Side-chain replacements in a minibinder against a WH1 domain-containing protein

The target is a WH1 domain-containing protein from Bilateria.

Target sequence: MGEQPIYTTKAHVFQIDPSTKKKWLPASSQAISVSFYYDSTRKTYRIISVDGSKAVINSTITPNMTFTKTSGKFGQWSDARAGTVYGLGFSSEADLSKFMEKFKEVKELTRQYHNGEAPVNPAPPPSLSHRHQRQHGTCSARDPPPPQSAGES

Starting minibinder sequence: MSDAKKMMLDFKELFKNVPFGKMSPKEIRKTFTRQAKKILKKYKVPEDELKRIIGNLAFLIMKVPKLSAEQKKVMMDVVNEELDKALDQ

A model of the two together, with the target as the first chain:
């Protein structure tokens, strides 16, 4: 499990009824915390929301997920592993926009990991630029195969 | 303006003008069912957009002022039932 949330917002949580694929069911009675986490053990990002003792969202982000805005304050994403579509209703358009930007950022970090690019260690993983692995001495871009495989900076 | 946007505006206007918070659950079911049917028939909204409208309506209902949990549940039930019928043709 991740240790600290990367980003937290508040939203009303909804899920699509898996039996009908059409009905939105409220998963929370009021706005509750919805947070992104990085699980350093699994090297995955998740969106988690808990209402009381029940996890109403536990969604591992994959590179093919997309957060879709369906109005100024409501958006959704499909989670095939969970077998549902999650919906979030925000109190402001700004909150939805910030969530959507974070979702895109996390999706991109997930895609980079799938392609063999590591997130920034051990720092909080918010920035994706300047990502160098820690021990230096490795190549960055290259360059023809050549002779200077490892010797340069 | 698209028919989906016009439909959403009609629902928003309904929620503003009808005092659902002062109505019994039975009155809400009767009135909201009648009005939802009228709105759904008024526009030609493609099926994929109609599915998205359900989520937007669910959120609007949660924000209608001075509704009890029971009143909200009845309104949610009506939305789900009437939209399901509309999607089934």
């Amino acid at each position: 499990m991740g240790e600290q949330p990367i980003y937290t917002t508040k939203a009303h949580v909804f899920q699509i009824d898996p039996s009908t694929k059409k009905k939105w069911l409220p998963a929370s009675s009021q706005a509750i915390s919805v947070s992104f986490y990085y699980d350093s053990t699994r090297k995955t990002y998740r969106i988690i929301s808990v209402d009381g003792s029940k996890a109403v969202i536990n969604s591992t982000i994959t590179p093919n997920m997309t957060f879709t805005k369906t109005s100024g304050k409501f958006g959704q994403w499909s989670d095939a592993r969970a077998g549902t579509v999650y919906g979030l209703g925000f109190s402001s358009e700004a909150d939805l926009s910030k969530f959507m930007e974070k979702f895109k950022e996390v999706k991109e970090l997930t895609r980079q990991y799938h392609n063999g690019e590591a997130p920034v260690n051990p720092a909080p993983p918010p920035s994706l630029s300047h990502r160098h692995q820690r021990q230096h001495g490795t190549c960055s871009a290259r360059d023809p195969p050549p002779p200077q495989s490892a010797g340069e900076s | 303006m698209s028919d989906a946007k016009k439909m959403m505006l009609d629902f928003k206007e309904l929620f503003k003008n009808v005092p659902f918070g002062k109505m019994s659950p039975k009155e809400i079911r009767k009135t909201f069912t009648r009005q939802a049917k009228k709105i759904l028939k008024k526009y030609k909204v493609p099926e994929d957009e109609l599915k998205r409208i359900i989520g937007n309506l669910a959120f609007l209902i949660m924000k209608v002022p001075k509704l009890s949990a029971e009143q909200k549940k009845v309104m949610m039930d009506v939305v789900n039932e009437e939209l399901d019928k509309a999607l089934d043709q």

All structures and binding effects here are model predictions, and experiments might show otherwise.

In round 1, isoleucine in place of Gly55, applied to the starting binder, yields a looser predicted binder of the target. Gly55 lies in binder helix 3 and only grazes the target's Trp24 and Phe74. With isoleucine there, no bound arrangement is predicted with confidence, so its contacts are unknown. A plausible inference is that glycine lets the helix approach these rings more closely than a branched side chain allows. The starting design remains the parent, the best design so far and the basis for the next round.

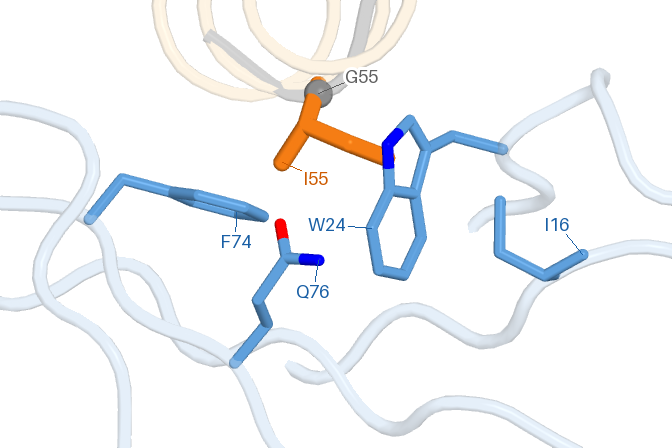
Isoleucine (orange) in place of binder Gly55 (gray), with the variant laid onto the parent's pose and target Ile16, Trp24, Phe74 and Gln76 in blue. These views use one predicted model apiece and draw its polar contacts as dashes; a bond that most other predictions lack is treated as absent in the text.

Round 2 combines glutamate in place of Lys12, in binder helix 1, with asparagine in place of Val64, in a binder loop. Relative to the parent, the pair is predicted to favor complex formation strongly. Neither position has a persistent contact with the target before or after. Elsewhere, binder Asn56 comes to rest against target Phe74, while binder Met62 loses its contact with target Ser29. These small shifts do not readily explain so large a gain, and neither replacement can be credited alone. Both are carried forward in the new parent.

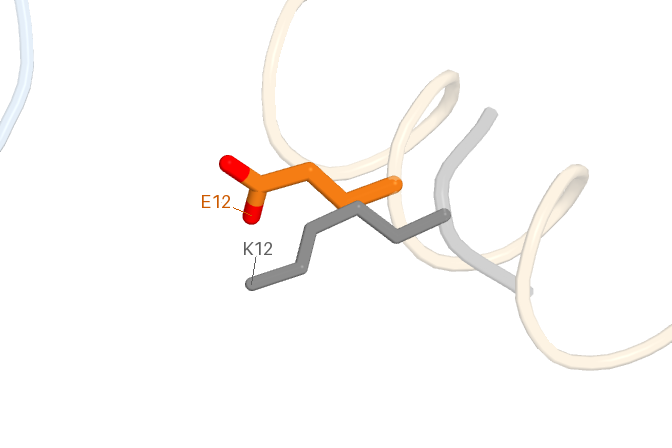
Glutamate in place of binder Lys12, with no target residue near enough to be drawn.

For the round 3 variant, with valine in place of Phe59 in binder helix 3, the modelled interface binds far worse than the parent's. The phenylalanine ring nestles among target His12, Phe14, Lys73, Phe74, Gly89 and Phe90, a largely aromatic site well suited to a broad, flat side chain. The valine variant cannot be placed reliably on the target. Valine is also hydrophobic, but it is probably too short to span this site. Phe59 is retained.

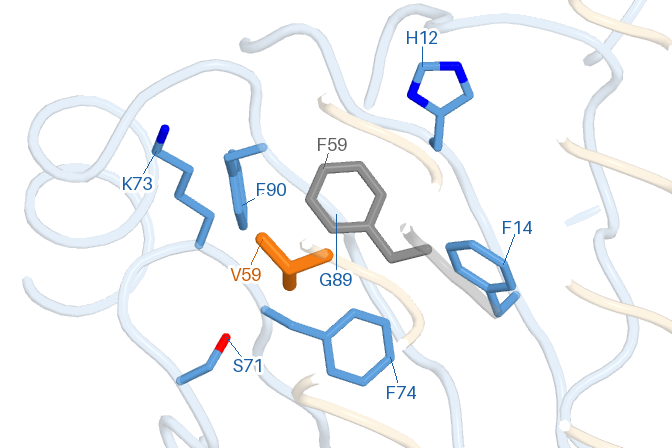
Valine in place of binder Phe59, shown with target residues including His12, Phe14, Phe74 and Phe90.

Round 4 tests methionine in place of Asp84 in binder helix 4. Put simply, the binder is expected to stick to the target about as tightly as before. Aspartate forms a salt bridge with target Lys22, whereas methionine lies against both Lys22 and Lys23 of that target loop. Lysine offers a hydrocarbon stem as well as a charged tip, so nonpolar contact may make up for the lost charge pair. The replacement is not carried forward.

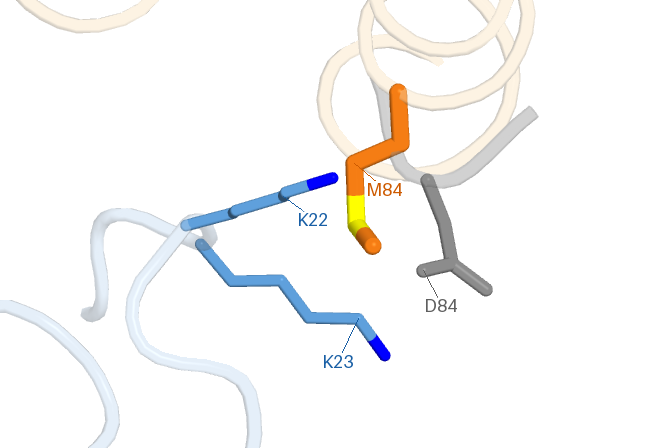
Methionine in place of binder Asp84, beside target Lys22 and Lys23.

In simulations of the complex for round 5, the variant with valine in place of Asp88 binds about as favorably as the parent. This aspartate, near the end of binder helix 4, also pairs with target Lys22, while valine makes no lasting contact with the target. The salt bridge appears dispensable, perhaps because binder Asp84 can still pair with the same lysine. The parent is unchanged.

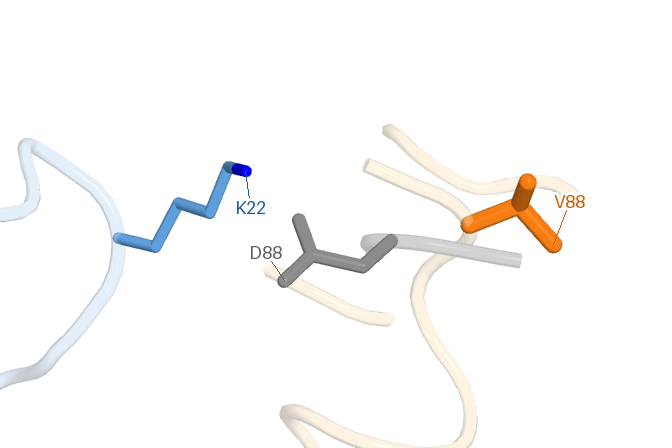
Valine in place of binder Asp88, shown with target Lys22.

In round 6, isoleucine in place of Ala58, when introduced into the parent, shifts predicted binding very unfavorably. The alanine methyl group, on binder helix 3, sits against target Phe14, which also contacts binder Phe59. No dependable complex emerges for the variant. The likely reason is that the space beside the target ring accommodates a methyl group but not a larger, branched side chain. Ala58 stays.

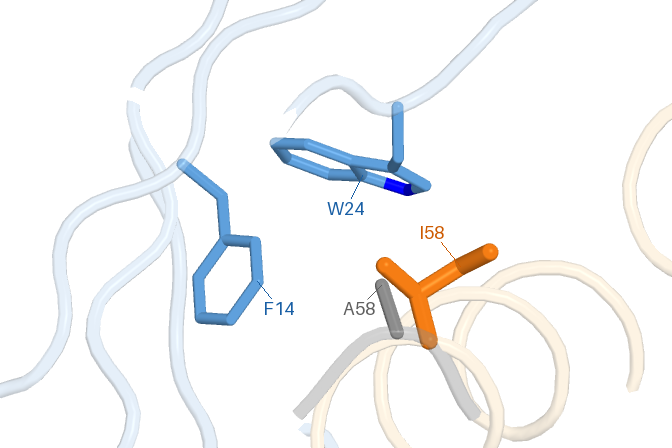
Isoleucine in place of binder Ala58, shown with target Phe14 and Trp24.

In round 7, glutamine in place of Arg52, in binder helix 3, yields a binder predicted to be roughly equivalent to the parent. Arginine leans on target Thr70, and glutamine does the same. This suggests that the contact depends on the stem of a long polar side chain and has little need of a positive charge. The parent keeps Arg52.

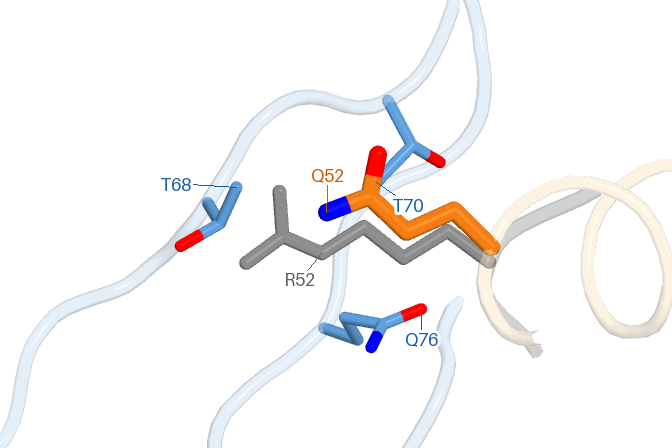
Glutamine in place of binder Arg52, shown with target Thr68, Thr70 and Gln76.

Round 8 introduces leucine in place of Phe59 in the binder. Relative to the parent, this seems to disfavor complex formation in the model. Leucine still reaches target His12, Lys73 and Gly89, but it gives up the contacts with target Phe14, Phe74 and Phe90. Nearby, binder Asn56 loses both its hydrogen bond to the backbone of target Thr70 and its contact with target Phe74. Leucine thus appears large enough to seat the binder, yet a poor substitute for a ring that meets the target's own rings. It is not adopted.

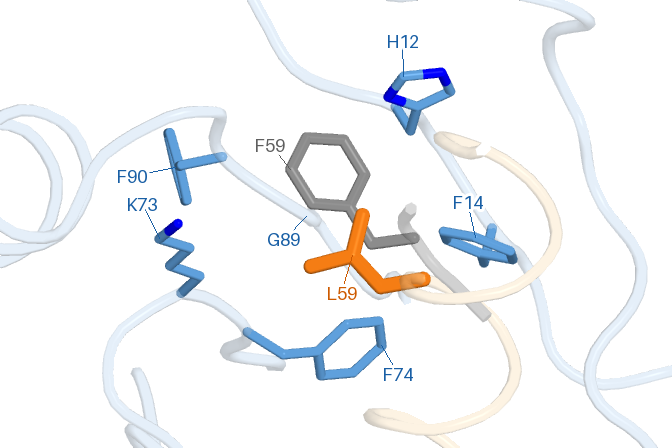
Leucine in place of binder Phe59, shown with target His12, Phe14, Lys73, Phe74, Gly89 and Phe90.

For the round 9 variant, with tyrosine in place of Gly55 in the binder, the interface is computed to bind far worse than the parent's. Glycine makes only glancing contact with target Trp24 and Phe74, and the tyrosine variant has no well-defined position on the target. Aromatic neighbors can favor an added ring only when there is room for it, and here, as with isoleucine, there probably is none. The parent stands.

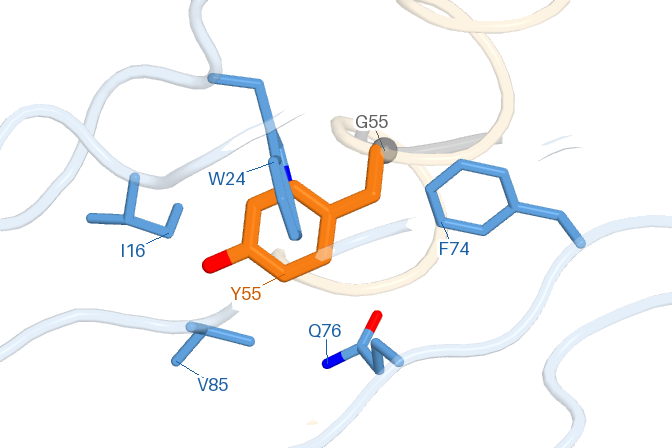
Tyrosine in place of binder Gly55, laid onto the parent's pose, with target Ile16, Trp24, Phe74, Gln76 and Val85.

Round 10 tests histidine in place of Asn56 in binder helix 3. In plain terms, the binder is predicted to stick to the target less tightly. Asparagine hydrogen-bonds to target Thr70, including its backbone, and to target Ser71, while touching target Phe74. Histidine engages only the serine, through a hydrogen bond and close packing. The compact amide presumably fits this cluster of polar groups better than the bulkier ring does. A potentially repulsive approach of binder Lys63 to target Lys73 also disappears, apparently without offsetting the loss. Asn56 is kept.

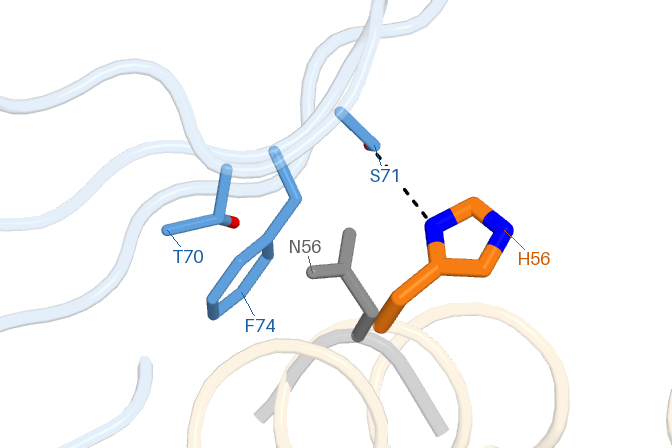
Histidine in place of binder Asn56, shown with target Thr70, Ser71 and Phe74.

In the simulated complex of round 11, the variant with alanine in place of Ile54 binds far more favorably than the parent. Isoleucine, on binder helix 3, presses against target Trp24, whereas alanine scarcely reaches it. Less contact does not by itself account for the gain. One possibility is that the larger side chain crowds the tryptophan, and that trimming it lets the helix settle more comfortably. Ala54 joins Glu12 and Asn64 in the new parent.

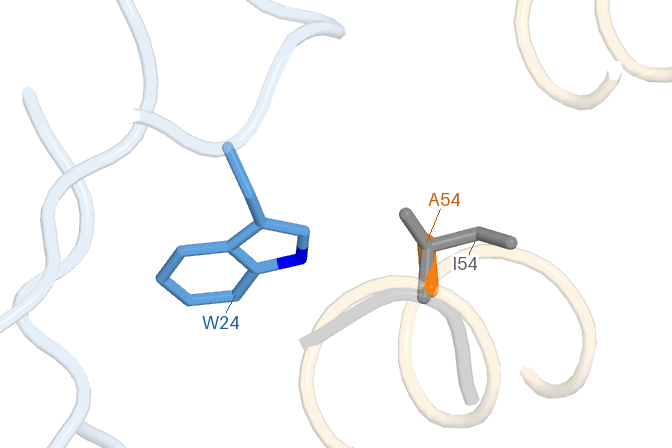
Alanine in place of binder Ile54, beside target Trp24.

In round 12, lysine in place of Arg52 and leucine in place of Ala54, introduced together into the parent, shift computed binding very unfavorably. Lysine preserves arginine's contact with target Thr70. Leucine, like alanine, only brushes target Trp24, and adds an equally faint contact with target Lys22. Leucine is the likelier cause, since binder position 52 tolerates glutamine and position 54 fares better with alanine than with isoleucine, but neither replacement is tested alone. Both are set aside.

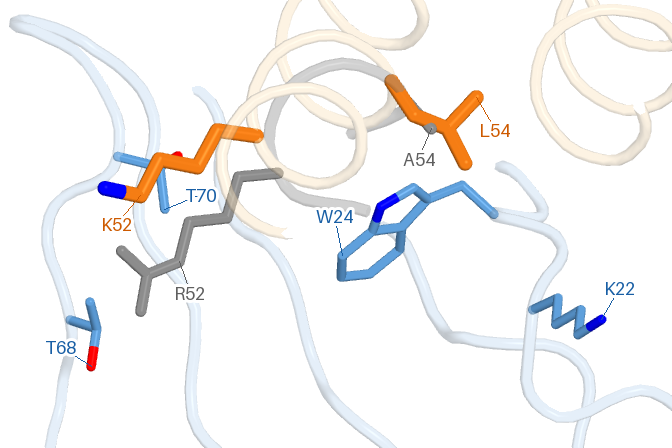
Lysine in place of binder Arg52 and leucine in place of binder Ala54, shown with target Lys22, Trp24, Thr68 and Thr70.

In round 13, isoleucine in place of Lys51, in binder helix 3, yields a tighter predicted binder than the parent. The backbone hydrogen bond from this position to target Trp24 persists, and isoleucine adds nonpolar contact with target Lys22. That lysine also changes partners, gaining a salt bridge with binder Glu47 and contact with binder Leu87 while losing its salt bridges with binder Asp84 and Asp88. Binder Asn56 loses its hydrogen bond to the backbone of target Thr70. The net benefit may come from removing a positive charge near a lysine-rich target loop and giving the stem of target Lys22 a hydrophobic surface to lie on. Ile51 is carried forward.

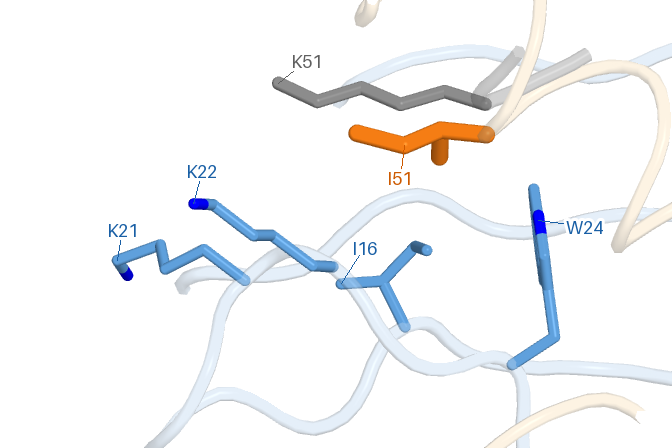
Isoleucine in place of binder Lys51, shown with target Ile16, Lys21, Lys22 and Trp24.

Round 14 introduces lysine in place of Phe59 in the binder. Relative to the parent, this is predicted to disfavor complex formation strongly. The parent's ring occupies the site lined by target His12, Phe14, Phe74 and Phe90, whereas the variant's placement on the target is uncertain. Lysine lacks a flat aromatic face and would bring a positive charge into a mostly nonpolar site next to target Lys73, and either feature could explain the result. The parent keeps its phenylalanine.

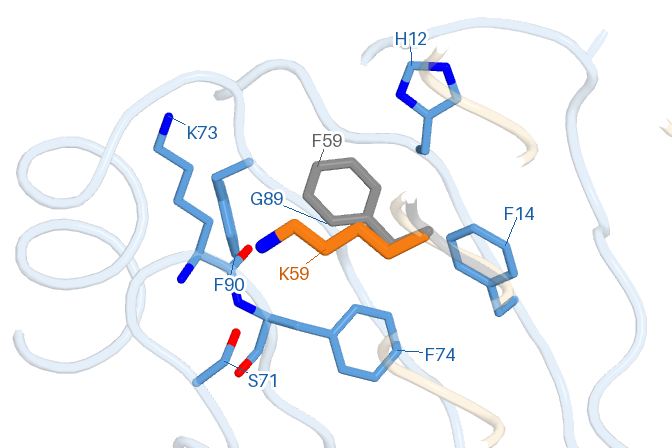
Lysine in place of binder Phe59, laid onto the parent's pose, with target residues including His12, Phe14, Lys73, Phe74 and Phe90.

For the round 15 variant, with phenylalanine in place of Gly55 in the binder, the modelled interface binds far worse than the parent's. Glycine's light touch on target Trp24 and Phe74 gives way to a complex too uncertain to interpret. Because phenylalanine and tyrosine fare alike, bulk is a more probable cause than the tyrosine hydroxyl group. The replacement is not kept.

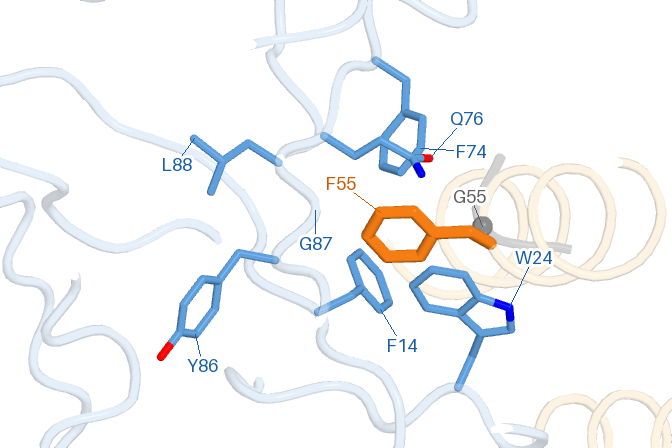
Phenylalanine in place of binder Gly55, shown with target residues including Phe14, Trp24, Phe74 and Gln76.

The best design overall is the variant from round 13, which carries glutamate in place of Lys12, isoleucine in place of Lys51, alanine in place of Ile54 and asparagine in place of Val64. It is predicted to bind far better than the starting design, and its interface is modelled with confidence.

Final minibinder sequence: MSDAKKMMLDFEELFKNVPFGKMSPKEIRKTFTRQAKKILKKYKVPEDELIRIAGNLAFLIMKNPKLSAEQKKVMMDVVNEELDKALDQ

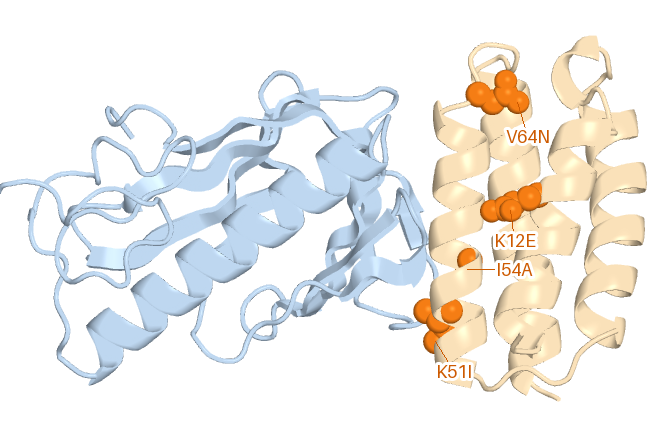
The whole final complex, with the target in pale blue, the binder in pale orange and the side chains that differ from the start as orange spheres.

Taken together, the predictions favor a binder whose helix 3 lies close against the target's aromatic residues. They favor phenylalanine at binder position 59, where it meets target His12, Phe14, Phe74 and Phe90, over leucine and especially over valine or lysine. They favor small residues nearby on the binder, namely alanine at 54 and glycine at 55 by target Trp24, and alanine at 58 against target Phe14. At binder position 56, asparagine is preferred to histidine and supplies hydrogen bonds to target Thr70 and Ser71.

Around this core, the predictions favor isoleucine over lysine at binder position 51, beside target Lys22. They also favor binder Glu12 and Asn64 as a pair, for reasons the contacts leave unclear. Binder positions 52, 84 and 88 each tolerate the replacement tested there alone. On helix 4, binder Met76 contacts target Pro26 and binder Asn80 hydrogen-bonds to the backbone of target Trp24, although their preferences are untested. The changes the predictions most disfavor are loss of the ring at binder position 59 and added bulk at positions 54, 55 and 58.